The surface of the toxin RelG poses a mixed chemical problem. Greasy side chains on its strands lie among lysines and arginines, with acidic residues at the edge, so a binder has to cover hydrocarbon while accommodating both kinds of charge.

The RelG sequence was: MWKIEWDDAARKELRHLGHTEQKKILNFLRDRISTLEDPRNSGKPLTGNKMGLWRYRLGDYRIVCKIYDQELLVLVLKVGHRKKVYR

The starting design, a helical minibinder of 92 residues, was: DEEELTFNDQVFMLVALMRLLIREQGAEGLFPSPDDGRAFRELVEELNAAEEADDEARMREIHTRLERLKERGRENPGIAEALARVRDAMRQ

In silico complex, binder last:
């Protein structure tokens, strides 16, 4: 099972969300991502990014992570509301 | 909700990449000058705040400052590519 860790800035972003959204994001990472054999089986890579960043979408929220295979670690680098381009 | 990456999406991802670089390499690993390293950390979070506020003019200003600062840093293909993606998105 993969460990979920948070960059300090991303943790602050999480805390600024409503409690319902915090819980949804935390449950998603714990239940849907940390339990995968490979976290890359969900979400999408950042195309052309040499650092191997991975992004997940949960409703109107976007989550960006770095995956460390040797440590079995998913590091959350940023969470935020996705601005929609249409109504 | 389509996967077309907007200008805001590119800025969002640039912030995440810059946070990663600071965490993995330290500002001193990215910049020989401690002042430039400090400036880089400050610009990352200013860019994040501008993106959260959807302040496009400020995002463009900070991007320009980041491109100038990158010229003073150690070579990093990841940051160069991410900055270029944001620049290309600005022209659209």
């Amino acid at each position: 099972m993969w460990k979920i860790e948070w960059d300090d800035a991303a943790r602050k972003e999480l805390r600024h969300l409503g409690h319902t959204e915090q819980k949804k994001i935390l449950n998603f990472l714990r239940d849907r991502i940390s339990t995968l054999e490979d976290p890359r089986n969900s979400g999408k890579p950042l195309t052309g990014n040499k650092m191997g960043l991975w992004r997940y979408r949960l409703g109107d929220y976007r989550i960006v992570c770095k995956i460390y295979d040797q440590e079995l670690l998913v590091l959350v680098l940023k969470v935020g509301h996705r601005k929609k381009v249409y109504r | 909700d389509e996967e077309e990456l907007t200008f805001n999406d590119q800025v969002f991802m640039l912030v995440a990449l810059m946070r990663l670089l600071i965490r993995e390499q330290g500002a001193e690993g990215l910049f020989p000058s401690p002042d430039d390293g400090r400036a880089f950390r400050e610009l990352v979070e200013e860019l994040n705040a501008a993106e959260e506020a959807d302040d496009e003019a400020r995002m463009r200003e900070i991007h320009t400052r980041l491109e100038r600062l990158k010229e003073r840093g150690r070579e990093n293909p990841g940051i160069a590519e991410a900055l270029a993606r944001v620049r290309d998105a600005m022209r659209q």

All structures and outcomes here were computed by structure prediction, and none was measured. Every change was made in the binder, with each mutant built on and compared with the best design so far.

## Mutant 1: M13N

Met13, in the binder's first helix, rested against RelG's Leu46. With M13N, predicted affinity increased. The smaller, polar asparagine touched the same leucine, so the contacts did not explain the gain. This became the best design so far.

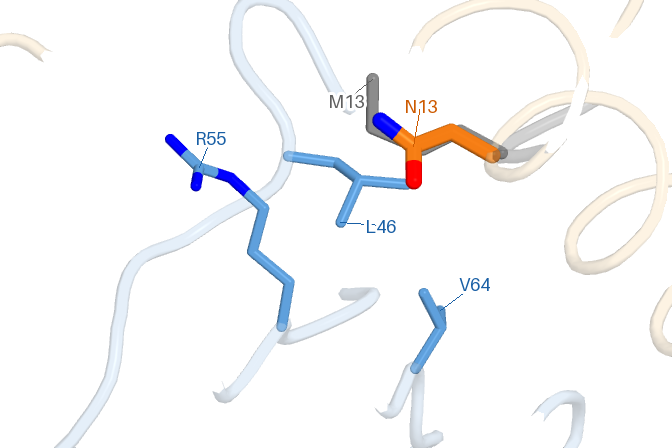
M13N near RelG's Leu46, Arg55 and Val64, with the old side chain gray, the new one orange and target residues blue. Dashes in these pictures mark polar contacts in a single prediction; the discussion ignores those that don't recur across predictions.

## Mutant 2: F12W+E52R

Phe12, in the first helix, lay against RelG's Arg62, Val64, Lys78, Val79 and Gly80. Glu52, in the second, sat near the like-charged target Glu13 and made a backbone hydrogen bond with target Lys83. Computed binding went down with F12W+E52R. Tryptophan lost both valines, perhaps being too large to seat properly, while arginine traded its partner for RelG's His16. Either change could have been responsible.

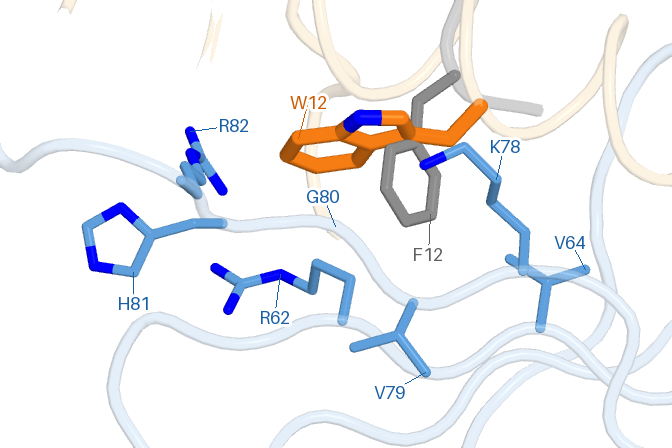
F12W beside RelG's Arg62, Val64, Lys78, Val79 and Gly80.

## Mutant 3: E2D+E52D

E2D+E52D shortened two acids: Glu2, in a loop grazing RelG's Lys44, and Glu52, near its Glu13 and Lys83. Predicted affinity held about steady. Asp52 gained a salt bridge to Lys83, but the binder's Asp54 lost touch with that lysine and Asp2 had no lasting partner. The best design so far was retained.

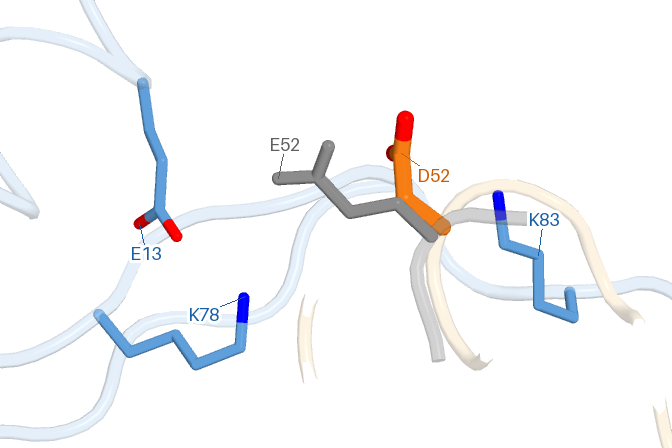
E52D with RelG's Glu13, Lys78 and Lys83.

## Mutant 4: R23S+R85K

Arg23, in the first helix, formed a salt bridge with RelG's Asp7 and leaned on its Leu75. Arg85, in the fourth, hydrogen-bonded to the backbone of target Thr47. R23S+R85K decreased predicted affinity. Serine, short and uncharged, lost the bridge, and lysine lost the hydrogen bond, leaving the blame unassigned.

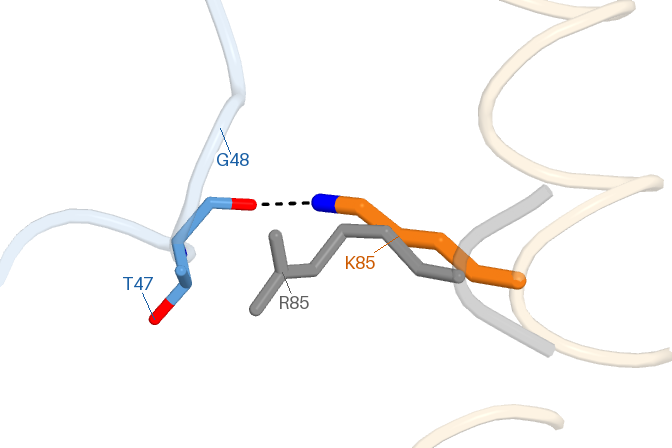
R85K near RelG's Thr47 and Gly48.

## Mutant 5: N13F

N13F put an aromatic ring where Asn13 touched RelG's Leu46. Computed binding stayed about the same. Phenylalanine also reached target Arg55 and Val64, but the wider contact brought no evident benefit, and asparagine stayed.

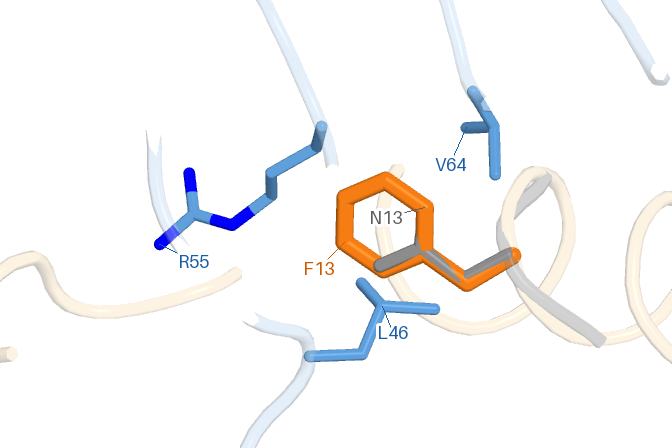
N13F among RelG's Leu46, Arg55 and Val64.

## Mutant 6: F12E

F12E introduced an acid where Phe12 covered the RelG strands around Val64 and Gly80. Predicted affinity decreased. Glutamate formed salt bridges with target Arg55 and Arg82 but gave up Arg62, Val79 and Gly80. Exposed charge pairs compete with water, and these probably could not repay the loss of a well-fitted ring.

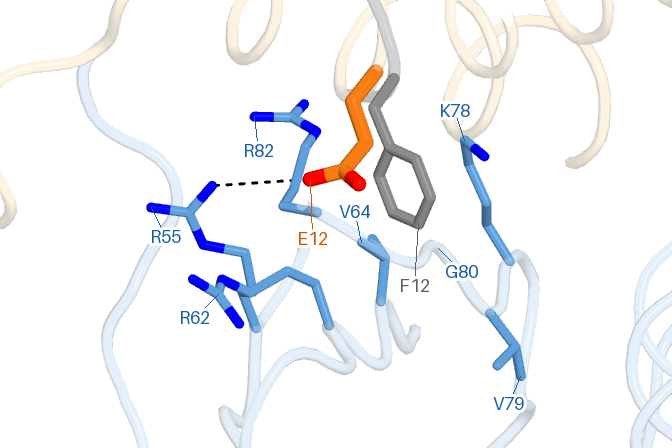
F12E with RelG's Arg55, Arg62, Val64, Lys78 and Arg82.

## Mutant 7: P77L

Pro77, in the binder's fourth helix, only brushed RelG's Lys50. With P77L, computed binding went down sharply. Leucine found no stable partner, and the binder's Glu81 left target Gly48. Such small contact changes hardly explained the drop; proline's constrained backbone may have helped position the helix.

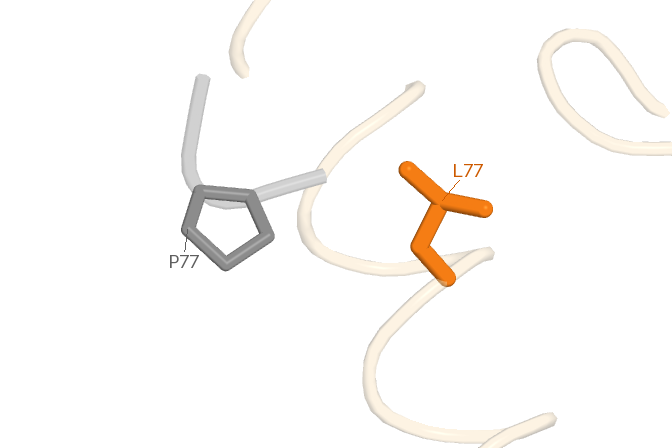
P77L, with the old binder overlaid on the new pose and no target residue near enough to draw.

## Mutant 8: N13L

N13L placed a branched hydrocarbon where Asn13 met RelG's Leu46. Down went predicted affinity. Leucine kept that contact, while the binder's Arg85 lost its hydrogen bond to target Thr47. Since asparagine and phenylalanine both did better than leucine or methionine, neither size nor greasiness explained this position.

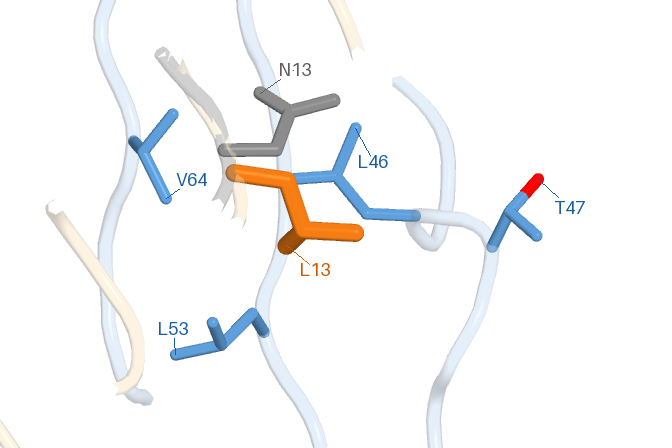
N13L near RelG's Leu46, Thr47, Leu53 and Val64.

## Mutant 9: V15I+E81D

Val15, in the first helix, touched RelG's Lys78, and Glu81, in the fourth, touched its Gly48. V15I+E81D increased predicted affinity. Isoleucine stayed on Lys78, possibly covering its hydrocarbon stem better, while the shorter aspartate only skimmed target Thr47 and Gly48. Neither could be credited alone, and both joined M13N in the best design so far.

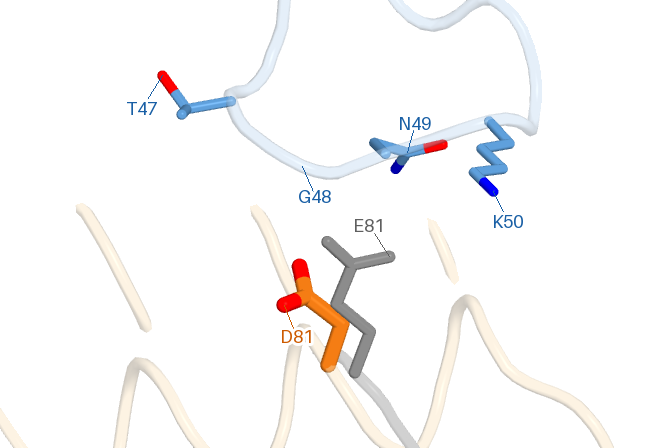
E81D beside the RelG loop from Thr47 to Lys50.

## Mutant 10: E2D+R19N

Glu2 grazed RelG's Lys44. Arg19, in the first helix, lay against target Ala9, Leu77 and the like-charged Lys78, formed a salt bridge with Glu13 and hydrogen-bonded to Leu77's backbone. Computed binding fell with E2D+R19N. Asp2 still grazed the lysine, but Asn19 kept only the hydrogen bond, making it the likelier cause.

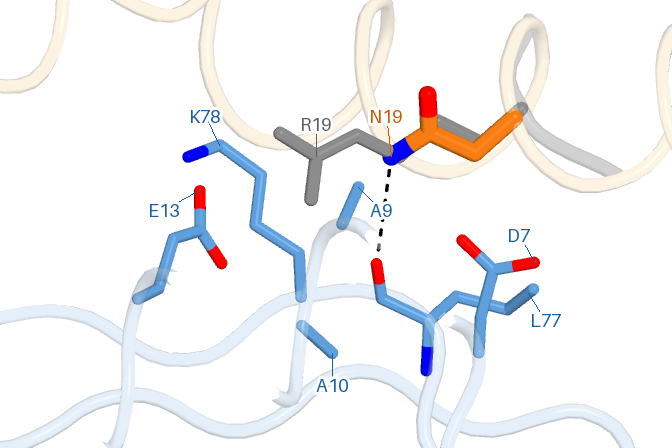
R19N with RelG's Ala9, Glu13, Leu77 and Lys78.

## Mutant 11: R23H

R23H replaced the arginine that engaged RelG's Asp7 and Leu75. Predicted affinity decreased. Histidine, shorter and mostly neutral, kept the leucine but lost the salt bridge, as serine had, suggesting that a long, positive side chain mattered here.

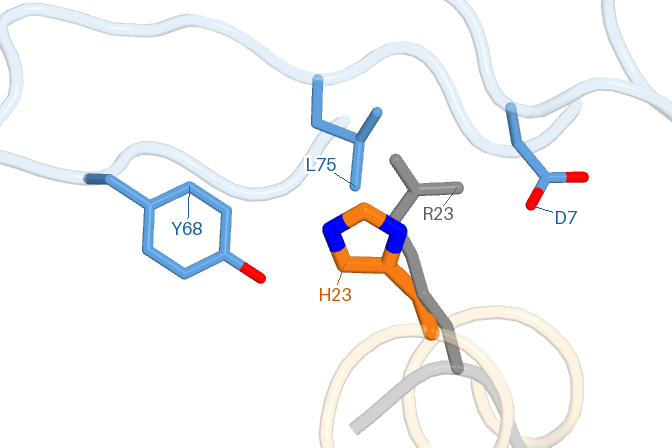
R23H near RelG's Asp7, Tyr68 and Leu75.

## Mutant 12: E52R

E52R reversed the charge of Glu52, which sat near RelG's Glu13 and bonded with its Lys83. There was little change in computed binding. Arginine kept the backbone hydrogen bond and removed the like-charge pairing, which apparently had cost little. Glutamate stayed, and F12W now looked the likelier culprit in mutant 2.

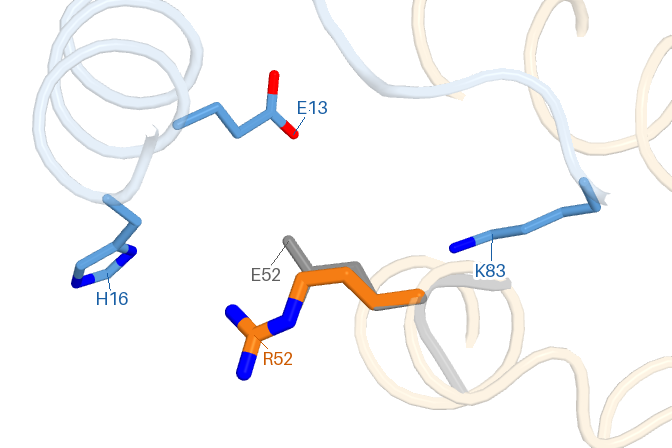
E52R with RelG's Glu13, His16 and Lys83.

## Mutant 13: R19N

R19N alone removed the arginine spanning RelG's Ala9, Glu13, Leu77 and Lys78. Computed binding went down. Again only the hydrogen bond to Leu77's backbone survived. Arginine's salt bridge and packing seemed to outweigh any repulsion from Lys78.

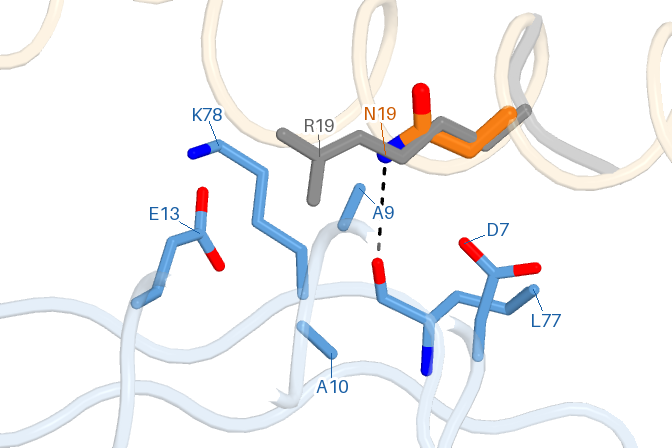
R19N among RelG's Asp7, Ala9, Glu13, Leu77 and Lys78.

## Mutant 14: E2D

E2D alone trimmed the loop glutamate that brushed RelG's Lys44. Predicted affinity was essentially unchanged. Aspartate made no persistent contact, so that fleeting touch probably contributed little. The change was not kept.

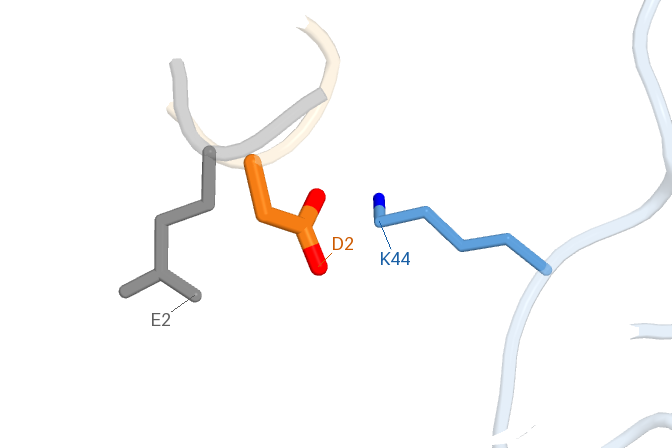
E2D near RelG's Lys44.

## Mutant 15: I15W

I15W enlarged the side chain resting on RelG's Lys78. The result was a large decrease in predicted affinity. Tryptophan still touched Lys78, but the binder's Glu52 and Asp54 both lost target Lys83. The bulky ring may have displaced neighboring parts of the interface where valine and isoleucine had fitted.

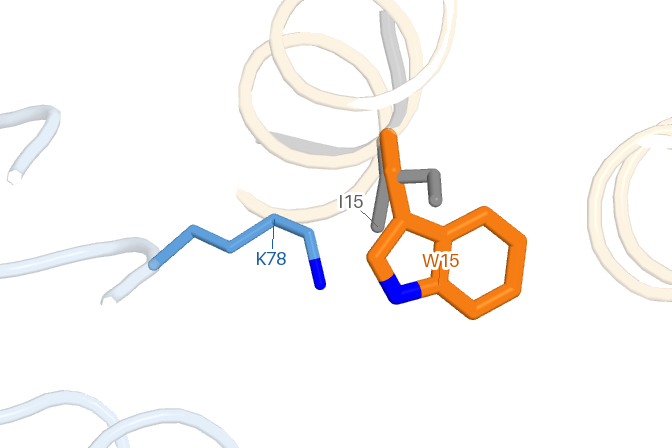
I15W against RelG's Lys78.

## Mutant 16: R23H+E52R

R23H+E52R altered both Arg23, partner of RelG's Asp7 and Leu75, and Glu52, neighbor of its Glu13 and Lys83. Computed binding declined. His23 lacked the salt bridge, Arg52 merely skimmed target His16, and the binder's Asn8 lost target Arg62 and Lys83. The single mutants pointed to R23H as the main cause.

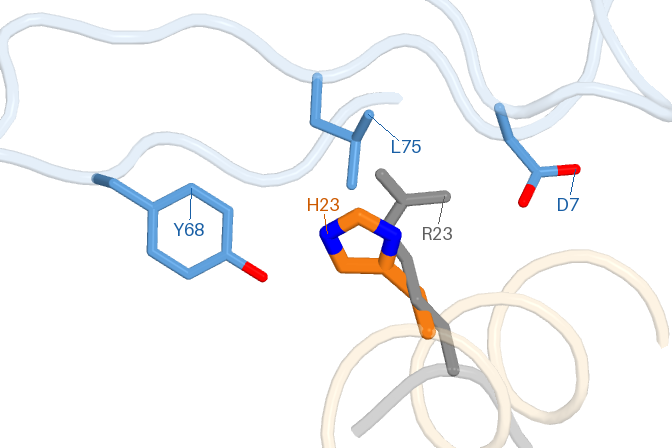
R23H beside RelG's Asp7, Tyr68 and Leu75.

## Mutant 17: L17V+R19N

Leu17, in the first helix, nestled against RelG's Met51 and Leu53, while Arg19 reached its Glu13 and Leu77. Predicted affinity decreased with L17V+R19N. The binder's Val17 and Leu20 both missed Leu53, and Asn19 again lacked the salt bridge. R19N had been harmful alone, so valine's own effect remained uncertain.

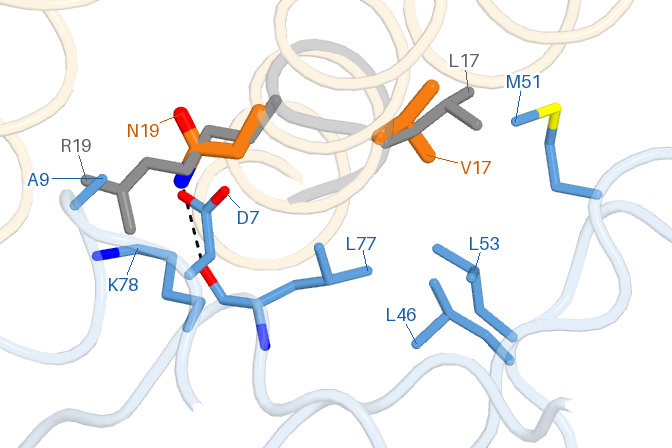
L17V+R19N with RelG's Ala9, Met51, Leu53, Leu77 and Lys78.

## Mutant 18: E4N+R85E

Glu4, in a loop, had no regular target partner, whereas Arg85 touched RelG's Thr47 and hydrogen-bonded to its backbone. E4N+R85E left computed binding about level and was not adopted. Asn4 remained unengaged, and Glu85 lost the hydrogen bond. That bond therefore looked dispensable, shifting suspicion in mutant 4 toward R23S.

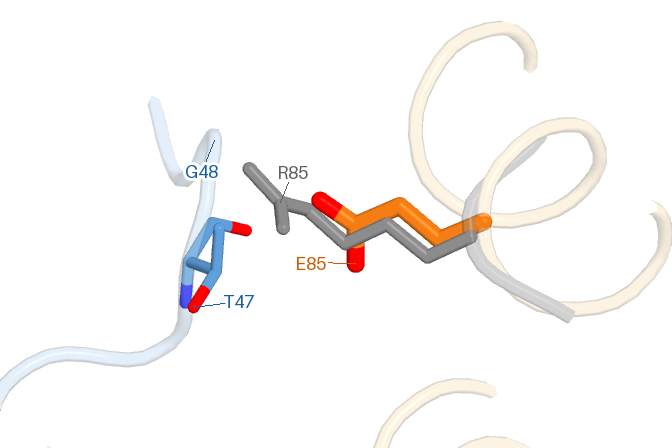
R85E near RelG's Thr47 and Gly48.

## What RelG asks of a binder

The best design overall was mutant 9, carrying M13N+V15I+E81D. Its predicted affinity was far above that of the start, and its interface was modelled with confidence.

Its sequence was: DEEELTFNDQVFNLIALMRLLIREQGAEGLFPSPDDGRAFRELVEELNAAEEADDEARMREIHTRLERLKERGRENPGIADALARVRDAMRQ

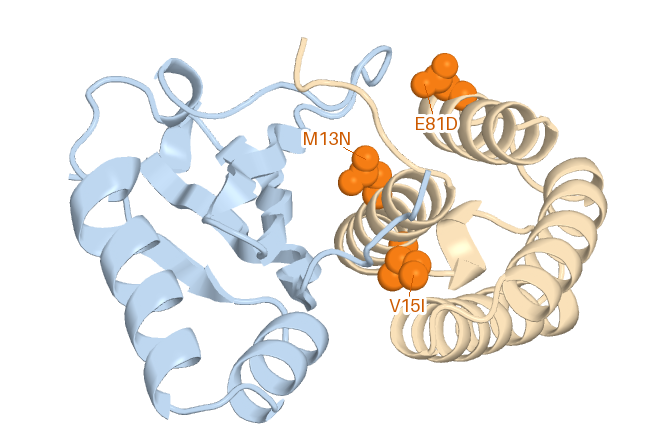
The final complex, with RelG pale blue, the binder pale orange and the side chains changed from the start as orange spheres.

The binder's first helix carried most of the interface. The predictions favor phenylalanine at binder position 12, over RelG's Val64, Val79 and Gly80, and a compact hydrocarbon at 15, against target Lys78. They favor long, positive arginines at 19 and 23, reaching RelG's Glu13 and Asp7. The binder's Leu17 and Leu20 covered target Met51 and Leu53, and its Asp9 paired with target Arg62, though none was tested alone.

Elsewhere in the binder, the predictions favor asparagine or phenylalanine at 13 and proline at 77, while Asp81 was supported only together with Ile15. Positions 2 and 52, and apparently 4 and 85, were tolerant. The changes to avoid are an acid at 12, tryptophan at 15 and probably at 12, leucine at 13 or 77, and shorter, neutral replacements for Arg19 or Arg23.